# Side-chain requirements of a minibinder against an R3H domain-containing protein

The site on this R3H domain-containing protein, from the Patescibacteria group, poses a problem of mixed chemistry. Its largely helical surface sets aliphatic and aromatic side chains among serines, glutamates and an arginine, so a binder must cover nonpolar surface while accommodating groups that prefer water.

Target sequence: MNPEIESLIEKVKIFTTALMKASGFNFKTVEARKDDEKTIRVEMSVDGAGLMIGENGENLSAWEEVLSQWLRRNSSPELEYFRVVLDINNYRWQIEQRLRELAKKTAREVVMSKKSIKLPVMNAYERRIVHVELALHPNVATESEGRVPNRQVVVKPL

Starting sequence of the 63-residue minibinder: MTEEEFVKQKKNILQVLIALLSLNLSKEVKETLRELYEDAKQDLKDLGVDYSEYDKQLKKEEN

Modelled complex:
């Protein structure tokens, strides 16, 4: 791995740890690694992380962008394309699992009732998880309907 | 990203930075965070979006 990238990963880990220590959040770990050619992944284990994550991950996304902007200020021009992806307590995985279960439950209800069901408003990433989960289902189809910020997935009987 | 989504993102960033600037952090870290605050503010200013409430909140938190 490029030594300059290794140094950047370490800088992000140190910066993030200093922020957490000063914040008073009760954290166990801060880890950082290269996730792909453009991404440094920062993962934290934090007790009582609700305020850091916020409703629907809004605060998590803001923390992530603050770290990404800090990263760009502390990288060489050749590495300014790197960004930070932040996760806390596997929140992103937990959201995906919850959405997959919602999709499965809704599909069962649609098959039983033979009536379409409209899921709650979701962002584009969340809607894609539902679409993918049900893509091969033999008895339902999915469509996204409405306009941002109120686009919804509709699960329909085949 | 839509302009509306971009504006919301910048507002959330300002809120996080206000919270971070209220912490007992080193002078050097705070200076960097203030630069990020000004950058996010400039993005809103360029779009004609009112950011005055964030400056007010920041002054309140620093006292």
């Amino acid at each position: 791995m490029n030594p300059e990238i290794e140094s950047l990963i370490e800088k992000v880990k140190i910066f993030t740890t200093a922020l957490m220590k000063a914040s008073g959040f009760n954290f166990k770990t801060v880890e950082a690694r290269k996730d792909d050619e453009k991404t440094i992944r920062v993962e934290m284990s934090v007790d009582g992380a609700g305020l850091m994550i916020g409703e629907n991950g809004e605060n998590l996304s803001a923390w992530e962008e603050v770290l990404s902007q800090w990263l760009r200020r502390n990288s060489s021009p050749e590495l300014e394309y790197f960004r930070v992806v932040l996760d806390i307590n596997n929140y992103r995985w937990q959201i995906e699992q919850r959405l997959r279960e919602l999709a499965k439950k809704t599909a069962r209800e649609v098959v039983m009732s033979k009536k379409s069901i409209k899921l709650p408003v979701m962002n584009a990433y969340e809607r894609r998880i539902v679409h993918v989960e049900l893509a091969l289902h033999p008895n339902v189809a999915t469509e996204s309907e409405g306009r941002v910020p109120n686009r919804q997935v509709v699960v329909k009987p085949l | 990203m839509t302009e509306e989504e971009f504006v919301k993102q910048k507002k959330n960033i300002l809120q996080v930075l206000i919270a971070l600037l209220s912490l007992n952090l080193s002078k050097e870290v705070k200076e960097t965070l203030r630069e990020l605050y000004e950058d996010a503010k400039q993005d809103l200013k360029d779009l004609g979006v009112d950011y005055s409430e964030y400056d007010k909140q920041l002054k309140k938190e620093e006292n």

The binder meets the site with two helices and the loop between them. All structures and outcomes here are computed, not measured, and real binding may differ. Each variant carries one binder mutation and is compared with the current lead, which is initially the starting design.

(1) Alanine 19, in the binder's first helix, is mutated to phenylalanine. The alanine has no stable contact with the target. This variant is predicted to bind far more tightly than the current lead and takes its place. The new ring lies against target Ser23, Phe25 and Trp63, and probably fills a partly aromatic recess that a methyl group cannot reach.

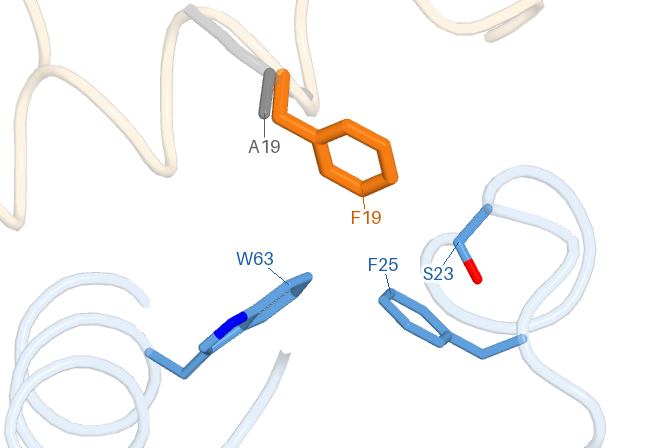
Alanine 19 to phenylalanine, with the old side chain in gray, the new one in orange, and target Ser23, Phe25 and Trp63 in blue. Only one of the repeated predictions is pictured each time, with dashes for its possible hydrogen bonds; only those that persist from model to model count as bonds in the text.

(2) Isoleucine 13 to histidine changes a first-helix residue that rests on target Ala62 and Glu65. Next to the current lead, the variant is expected to bind worse, and Ile13 stays. Histidine touches target Glu65, Val66 and Gln69 and hydrogen-bonds to Gln69, but leaves Ala62. The hydrogen bond apparently does not repay the loss of a snug aliphatic fit.

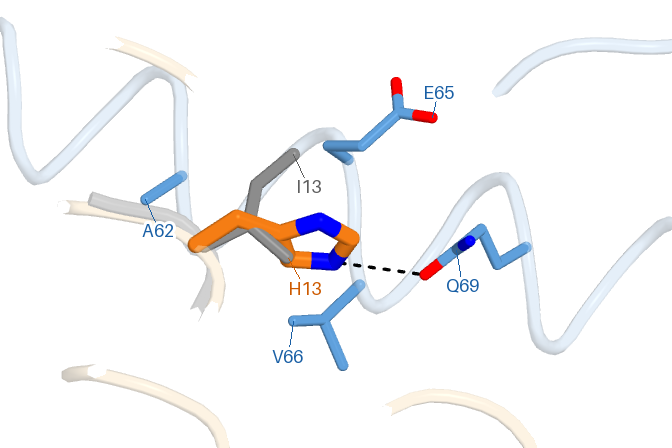
Isoleucine 13 to histidine, shown with target Ala62, Glu65, Val66 and Gln69.

(3) Here glutamine 9 to phenylalanine is examined, at a first-helix position with no persistent target contact. Predicted binding is enhanced, and the variant becomes the current lead, carrying both Phe9 and Phe19. The ring settles against target Ser61 and Glu65. Although polar, these residues have methylene groups that a flat ring can cover, which may explain the gain.

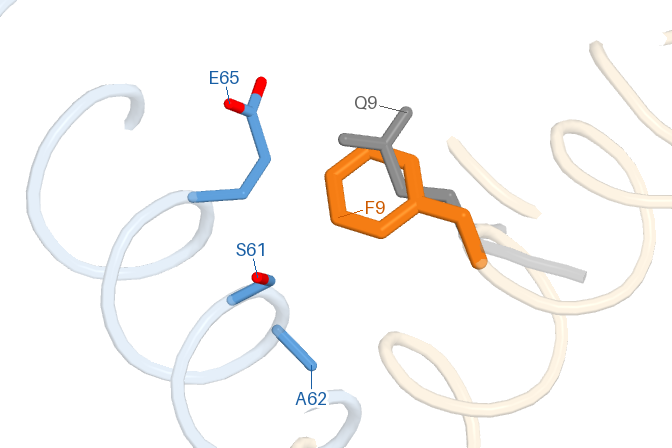
Glutamine 9 to phenylalanine, shown with target Ser61, Ala62 and Glu65.

(4) Lysine 8 to glutamine replaces a first-helix residue that lies along target Glu58 and forms a salt bridge with it. The variant is predicted to bind about as well as the current lead, which is kept. Glutamine makes no lasting target contact, so the bridge seems to contribute little, as is common for ion pairs exposed to water.

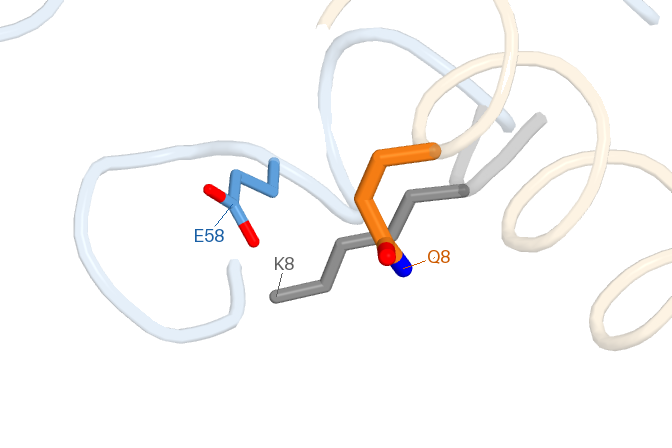
Lysine 8 to glutamine, shown with target Glu58.

(5) Leucine 36 to methionine alters a second-helix residue in contact with target Gln69 and Arg73. Modelled binding is essentially indistinguishable from that of the current lead, and Leu36 is retained. Methionine keeps those neighbours and also reaches target Val66 and Trp70. The cost of ordering a more flexible side chain may cancel the benefit of its wider reach.

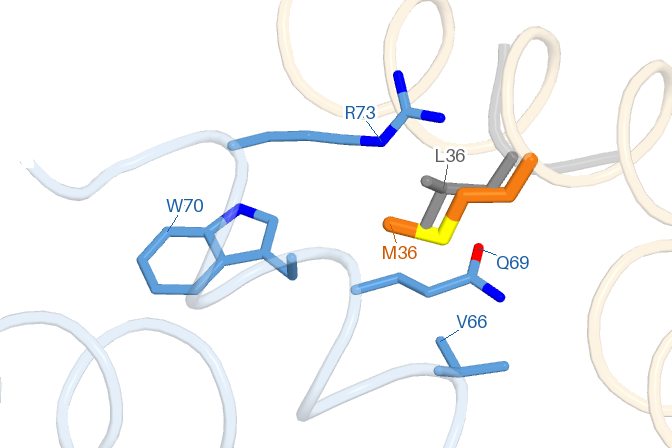
Leucine 36 to methionine, shown with target Val66, Gln69, Trp70 and Arg73.

(6) Leucine 20 to phenylalanine enlarges a first-helix residue that sits against target Leu19 and Trp63. Relative to the current lead, computed binding is worse, and the mutation is dropped. The ring maintains both contacts and adds target Val66. The space is probably filled well enough already, so that extra rigid bulk strains the fit.

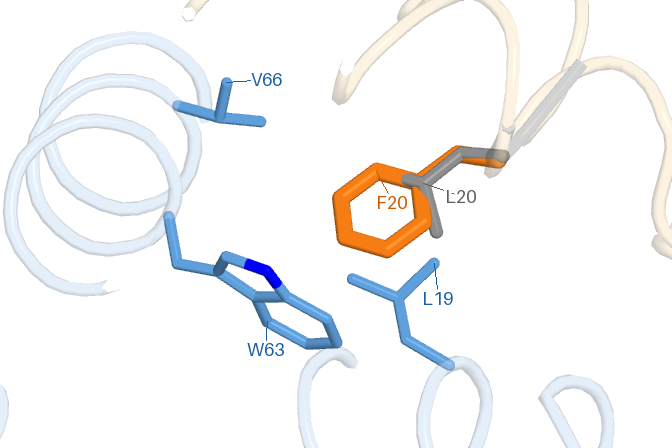
Leucine 20 to phenylalanine, shown with target Leu19, Trp63 and Val66.

(7) Threonine 32 to lysine is examined in the second helix, where the threonine only grazes target Trp70 and Arg73. Predicted binding is greatly diminished, so Thr32 stays. Lysine makes only marginal contact with target Arg73 and Asn74. A positive charge near the arginine may be repelled, although such faint contacts do not establish the cause.

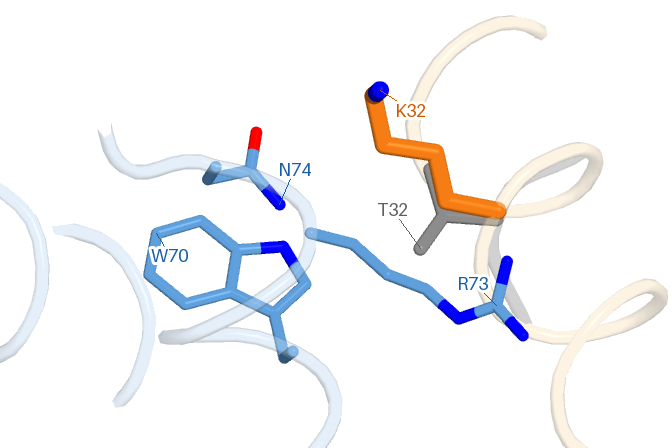
Threonine 32 to lysine, shown with target Trp70, Arg73 and Asn74.

(8) Leucine 25 to serine affects the binder's loop, where the leucine covers target Leu19 and Ala22. The variant is expected to bind far less avidly than the current lead and is set aside. Serine has no stable hold on the target, though binder Val16 gains contact with target Ala62. Uncovering the nonpolar patch is the likely cost.

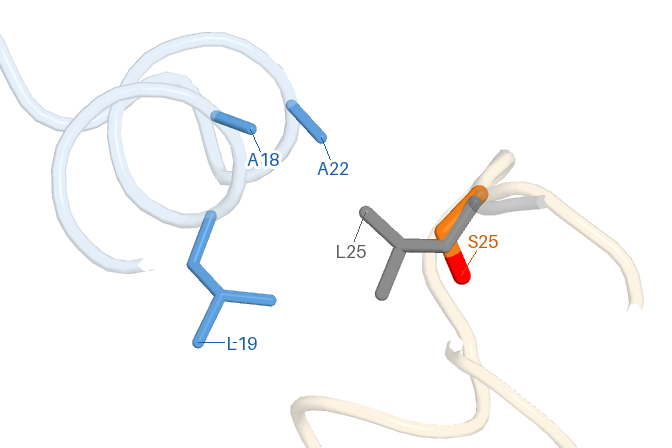
Leucine 25 to serine, shown with target Ala18, Leu19 and Ala22.

(9) Asparagine 12 to phenylalanine changes a first-helix residue that lightly brushes target Glu58, Asn59 and Ala62. The modelled binding is far looser than that of the current lead, which keeps Asn12. The ring leans on Glu58, while binder Lys8 loses its packing there. Because Lys8 appears dispensable, the penalty more plausibly comes from crowding a polar, charged spot with a large hydrophobic group.

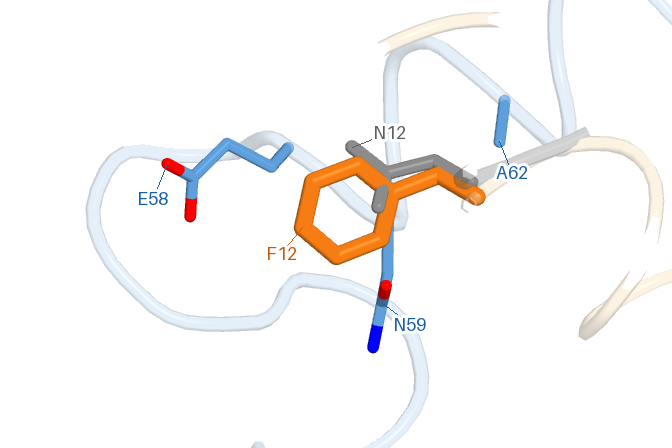
Asparagine 12 to phenylalanine, shown with target Glu58, Asn59 and Ala62.

(10) Leucine 17 to methionine exchanges a first-helix residue that abuts target Val66. Next to the current lead, the variant is predicted to bind far worse, and Leu17 is kept. Methionine also touches Val66, so the contacts do not explain the loss. Leucine's branched, less flexible shape may matter to the fit or to the binder's own fold.

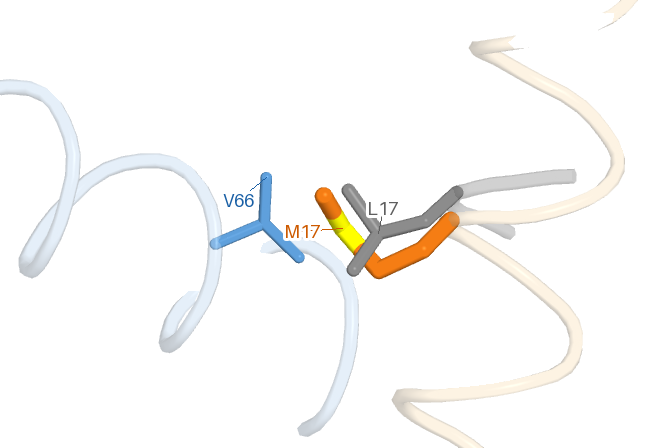
Leucine 17 to methionine, shown with target Val66.

(11) Here the mutation is phenylalanine 19 to glutamine, replacing the first-helix ring that meets target Ser23, Phe25 and Trp63. Computed binding is sharply diminished, and Phe19 remains. Glutamine only skims Phe25 and Trp63. A flexible polar amide presumably cannot supply the broad nonpolar face that suits these aromatic residues.

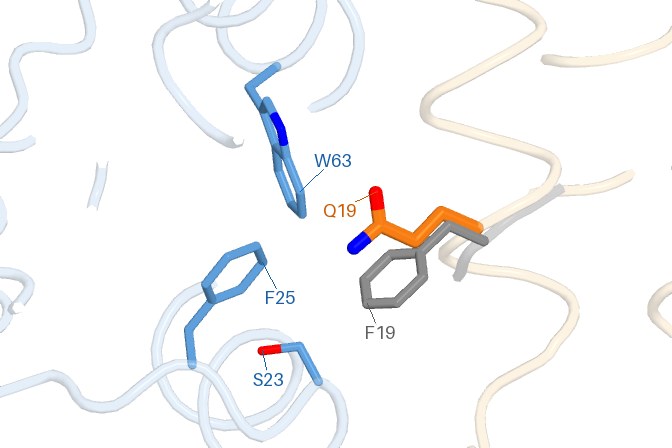
Phenylalanine 19 to glutamine, shown with target Ser23, Phe25 and Trp63.

(12) Leucine 20 to valine shortens the first-helix side chain beside target Leu19 and Trp63. The variant is expected to bind about as well as the current lead and is not carried forward. Valine preserves both contacts. Binder Val16, Thr32 and Leu36 gain contact with target Val66, Arg73 and Trp70, respectively, while binder Leu25 parts from target Ala22. The interface seems to resettle around a smaller residue more readily than around a larger one.

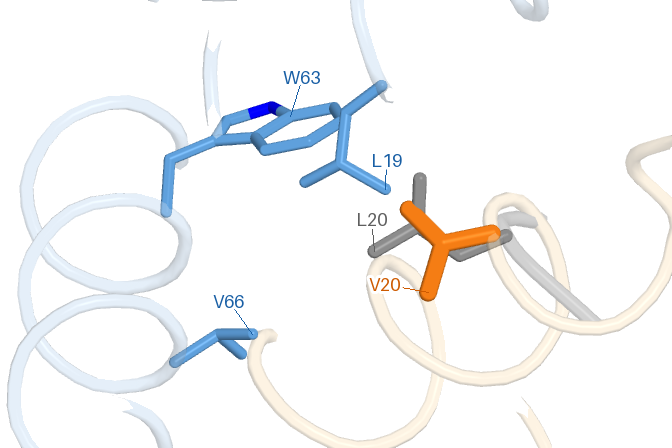
Leucine 20 to valine, shown with target Leu19, Trp63 and Val66.

(13) Lysine 8 to glutamate reverses the charge of the first-helix residue paired with target Glu58. Predicted affinity is much the same as for the current lead, and Lys8 stays. Glutamate finds no steady partner, while binder Glu4 now touches target Val148. Together with the glutamine variant, this suggests that charge at position 8 matters little.

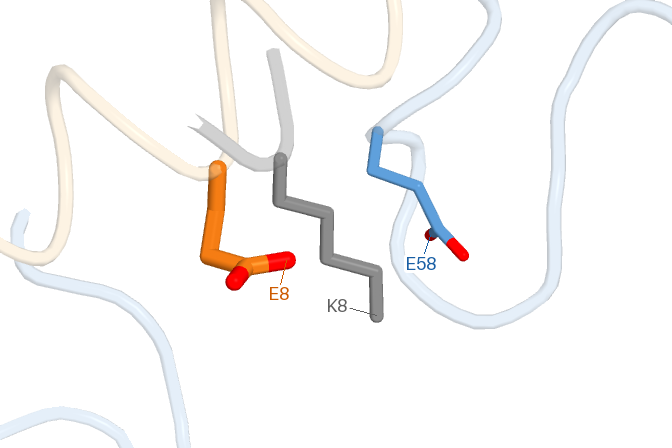
Lysine 8 to glutamate, shown with target Glu58.

(14) Leucine 23 to isoleucine moves the branch point of a loop residue resting on target Ala22 and Ser23. Compared with the current lead, the variant is modelled to bind about equally well, and Leu23 is retained. Isoleucine touches the same residues, suggesting that this spot accepts either aliphatic shape.

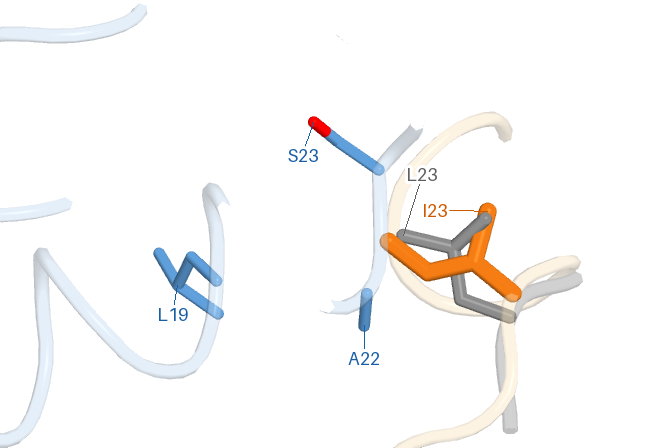
Leucine 23 to isoleucine, shown with target Leu19, Ala22 and Ser23.

(15) Phenylalanine 19 to isoleucine is examined at the first-helix contact with target Ser23, Phe25 and Trp63. Expected binding is greatly reduced, and the current lead is unchanged. Isoleucine makes no sustained target contact, although binder Val16 picks up target Ala62 and Val66. With alanine and glutamine also faring poorly, the position appears to need the reach and flat face of a ring as well as hydrophobicity.

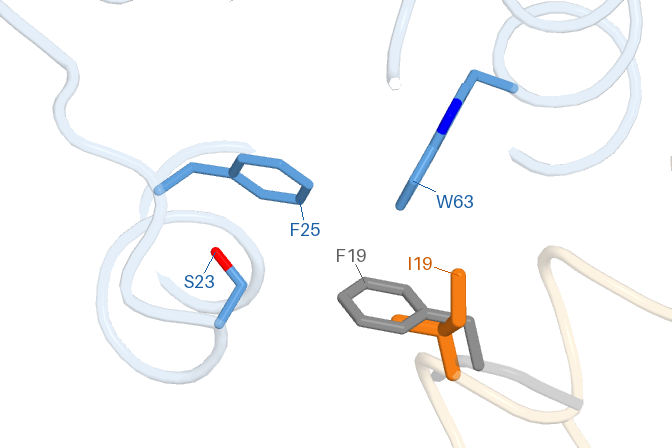
Phenylalanine 19 to isoleucine, shown with target Ser23, Phe25 and Trp63.

(16) Phenylalanine 9 to methionine replaces the first-helix ring lying over target Ser61 and Glu65. The variant is predicted to bind less avidly than the current lead, so Phe9 stays. Methionine holds Ser61 but not Glu65. Like the original glutamine, it is a flexible chain and may cover this surface less effectively than a ring.

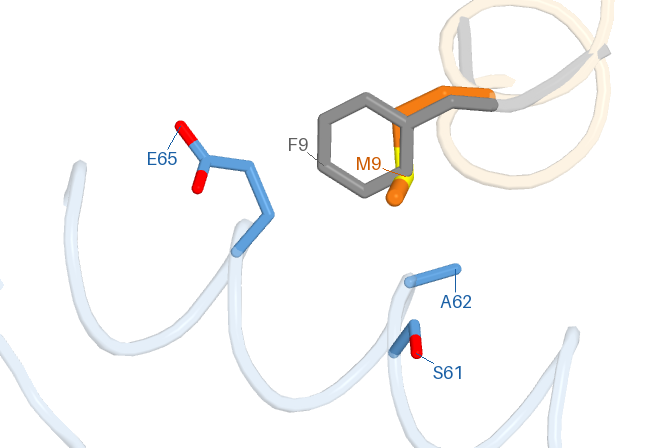
Phenylalanine 9 to methionine, shown with target Ser61, Ala62 and Glu65.

(17) Phenylalanine 9 to histidine substitutes a smaller, more polar ring for the one on target Ser61 and Glu65. Computed binding is about level with that of the current lead, which is kept. Histidine, like methionine, retains only Ser61, so losing Glu65 cannot alone explain the methionine result. A planar aromatic ring seems to be what the favored residues share.

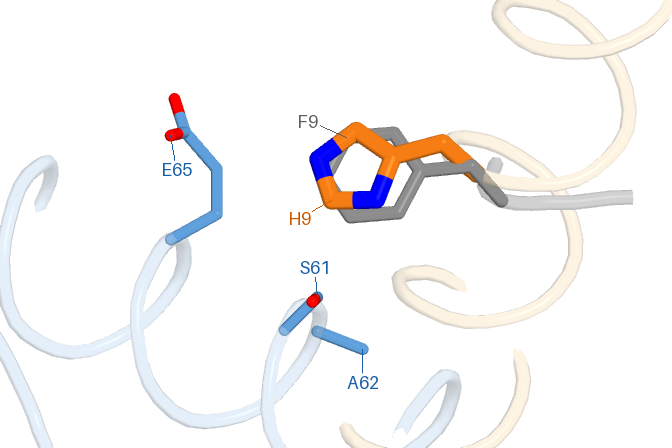
Phenylalanine 9 to histidine, shown with target Ser61, Ala62 and Glu65.

(18) Isoleucine 13 to tryptophan enlarges the first-helix residue seated on target Ala62 and Glu65. Next to the current lead, the variant is expected to bind far worse, and Ile13 remains. Its placement on the target cannot be predicted reliably, so no new contacts can be assigned. Taken with the histidine result, this may mean that rings fit poorly here.

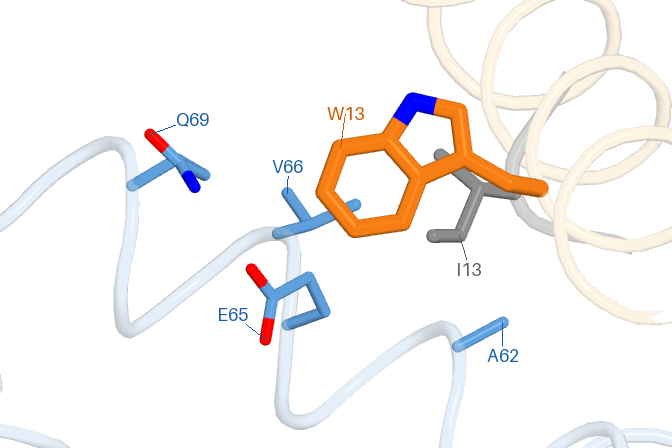
Isoleucine 13 to tryptophan, shown with target Ala62, Glu65, Val66 and Gln69.

The best design overall is variant 3, which combines alanine 19 to phenylalanine with glutamine 9 to phenylalanine. It is predicted to bind far better than the starting design, and its interface is modelled with confidence.

Final sequence: MTEEEFVKFKKNILQVLIFLLSLNLSKEVKETLRELYEDAKQDLKDLGVDYSEYDKQLKKEEN

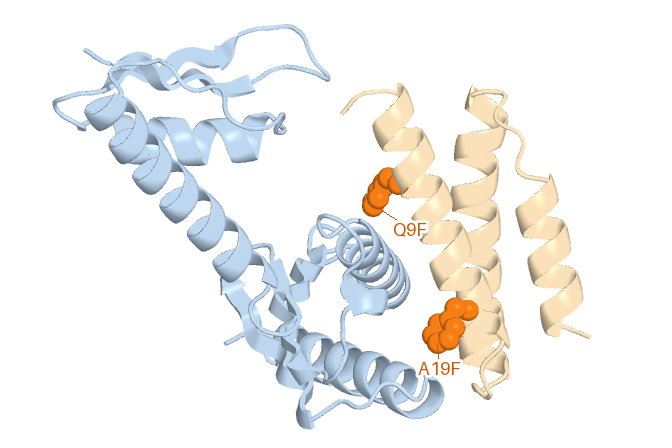
The final complex, with the target in pale blue, the binder in pale orange, and the mutated binder side chains Phe9 and Phe19 as orange spheres.

The predictions favor a binder whose first helix and loop present well-fitted, mostly nonpolar side chains. Position 19 does best with phenylalanine against target Phe25 and Trp63, and position 9 with a ring, either phenylalanine or histidine, over target Ser61. Binder Ile13, Leu17 and Leu25 supply branched aliphatic surface to target Ala62, Val66 and Leu19, respectively. There is more latitude at binder position 20 (leucine or valine), 23 (leucine or isoleucine) and 36 (leucine or methionine), and position 8 tolerates either charge. Binder Glu35 and Asp39 form salt bridges with target Arg73, and binder Val16 and Val29 meet target Trp63 and Phe15, respectively, but their contributions are untested.

The predictions disfavor the aromatic substitutions tried at binder positions 12, 13 and 20, methionine at 9 or 17, serine at 25, lysine at 32, and loss of the ring at 19. Compact, neutral polar residues, asparagine at 12 and threonine at 32, are the safer choices beside the target's charged groups. Across the series, a side chain's shape and chemistry are better guides to predicted binding than how many target residues it touches.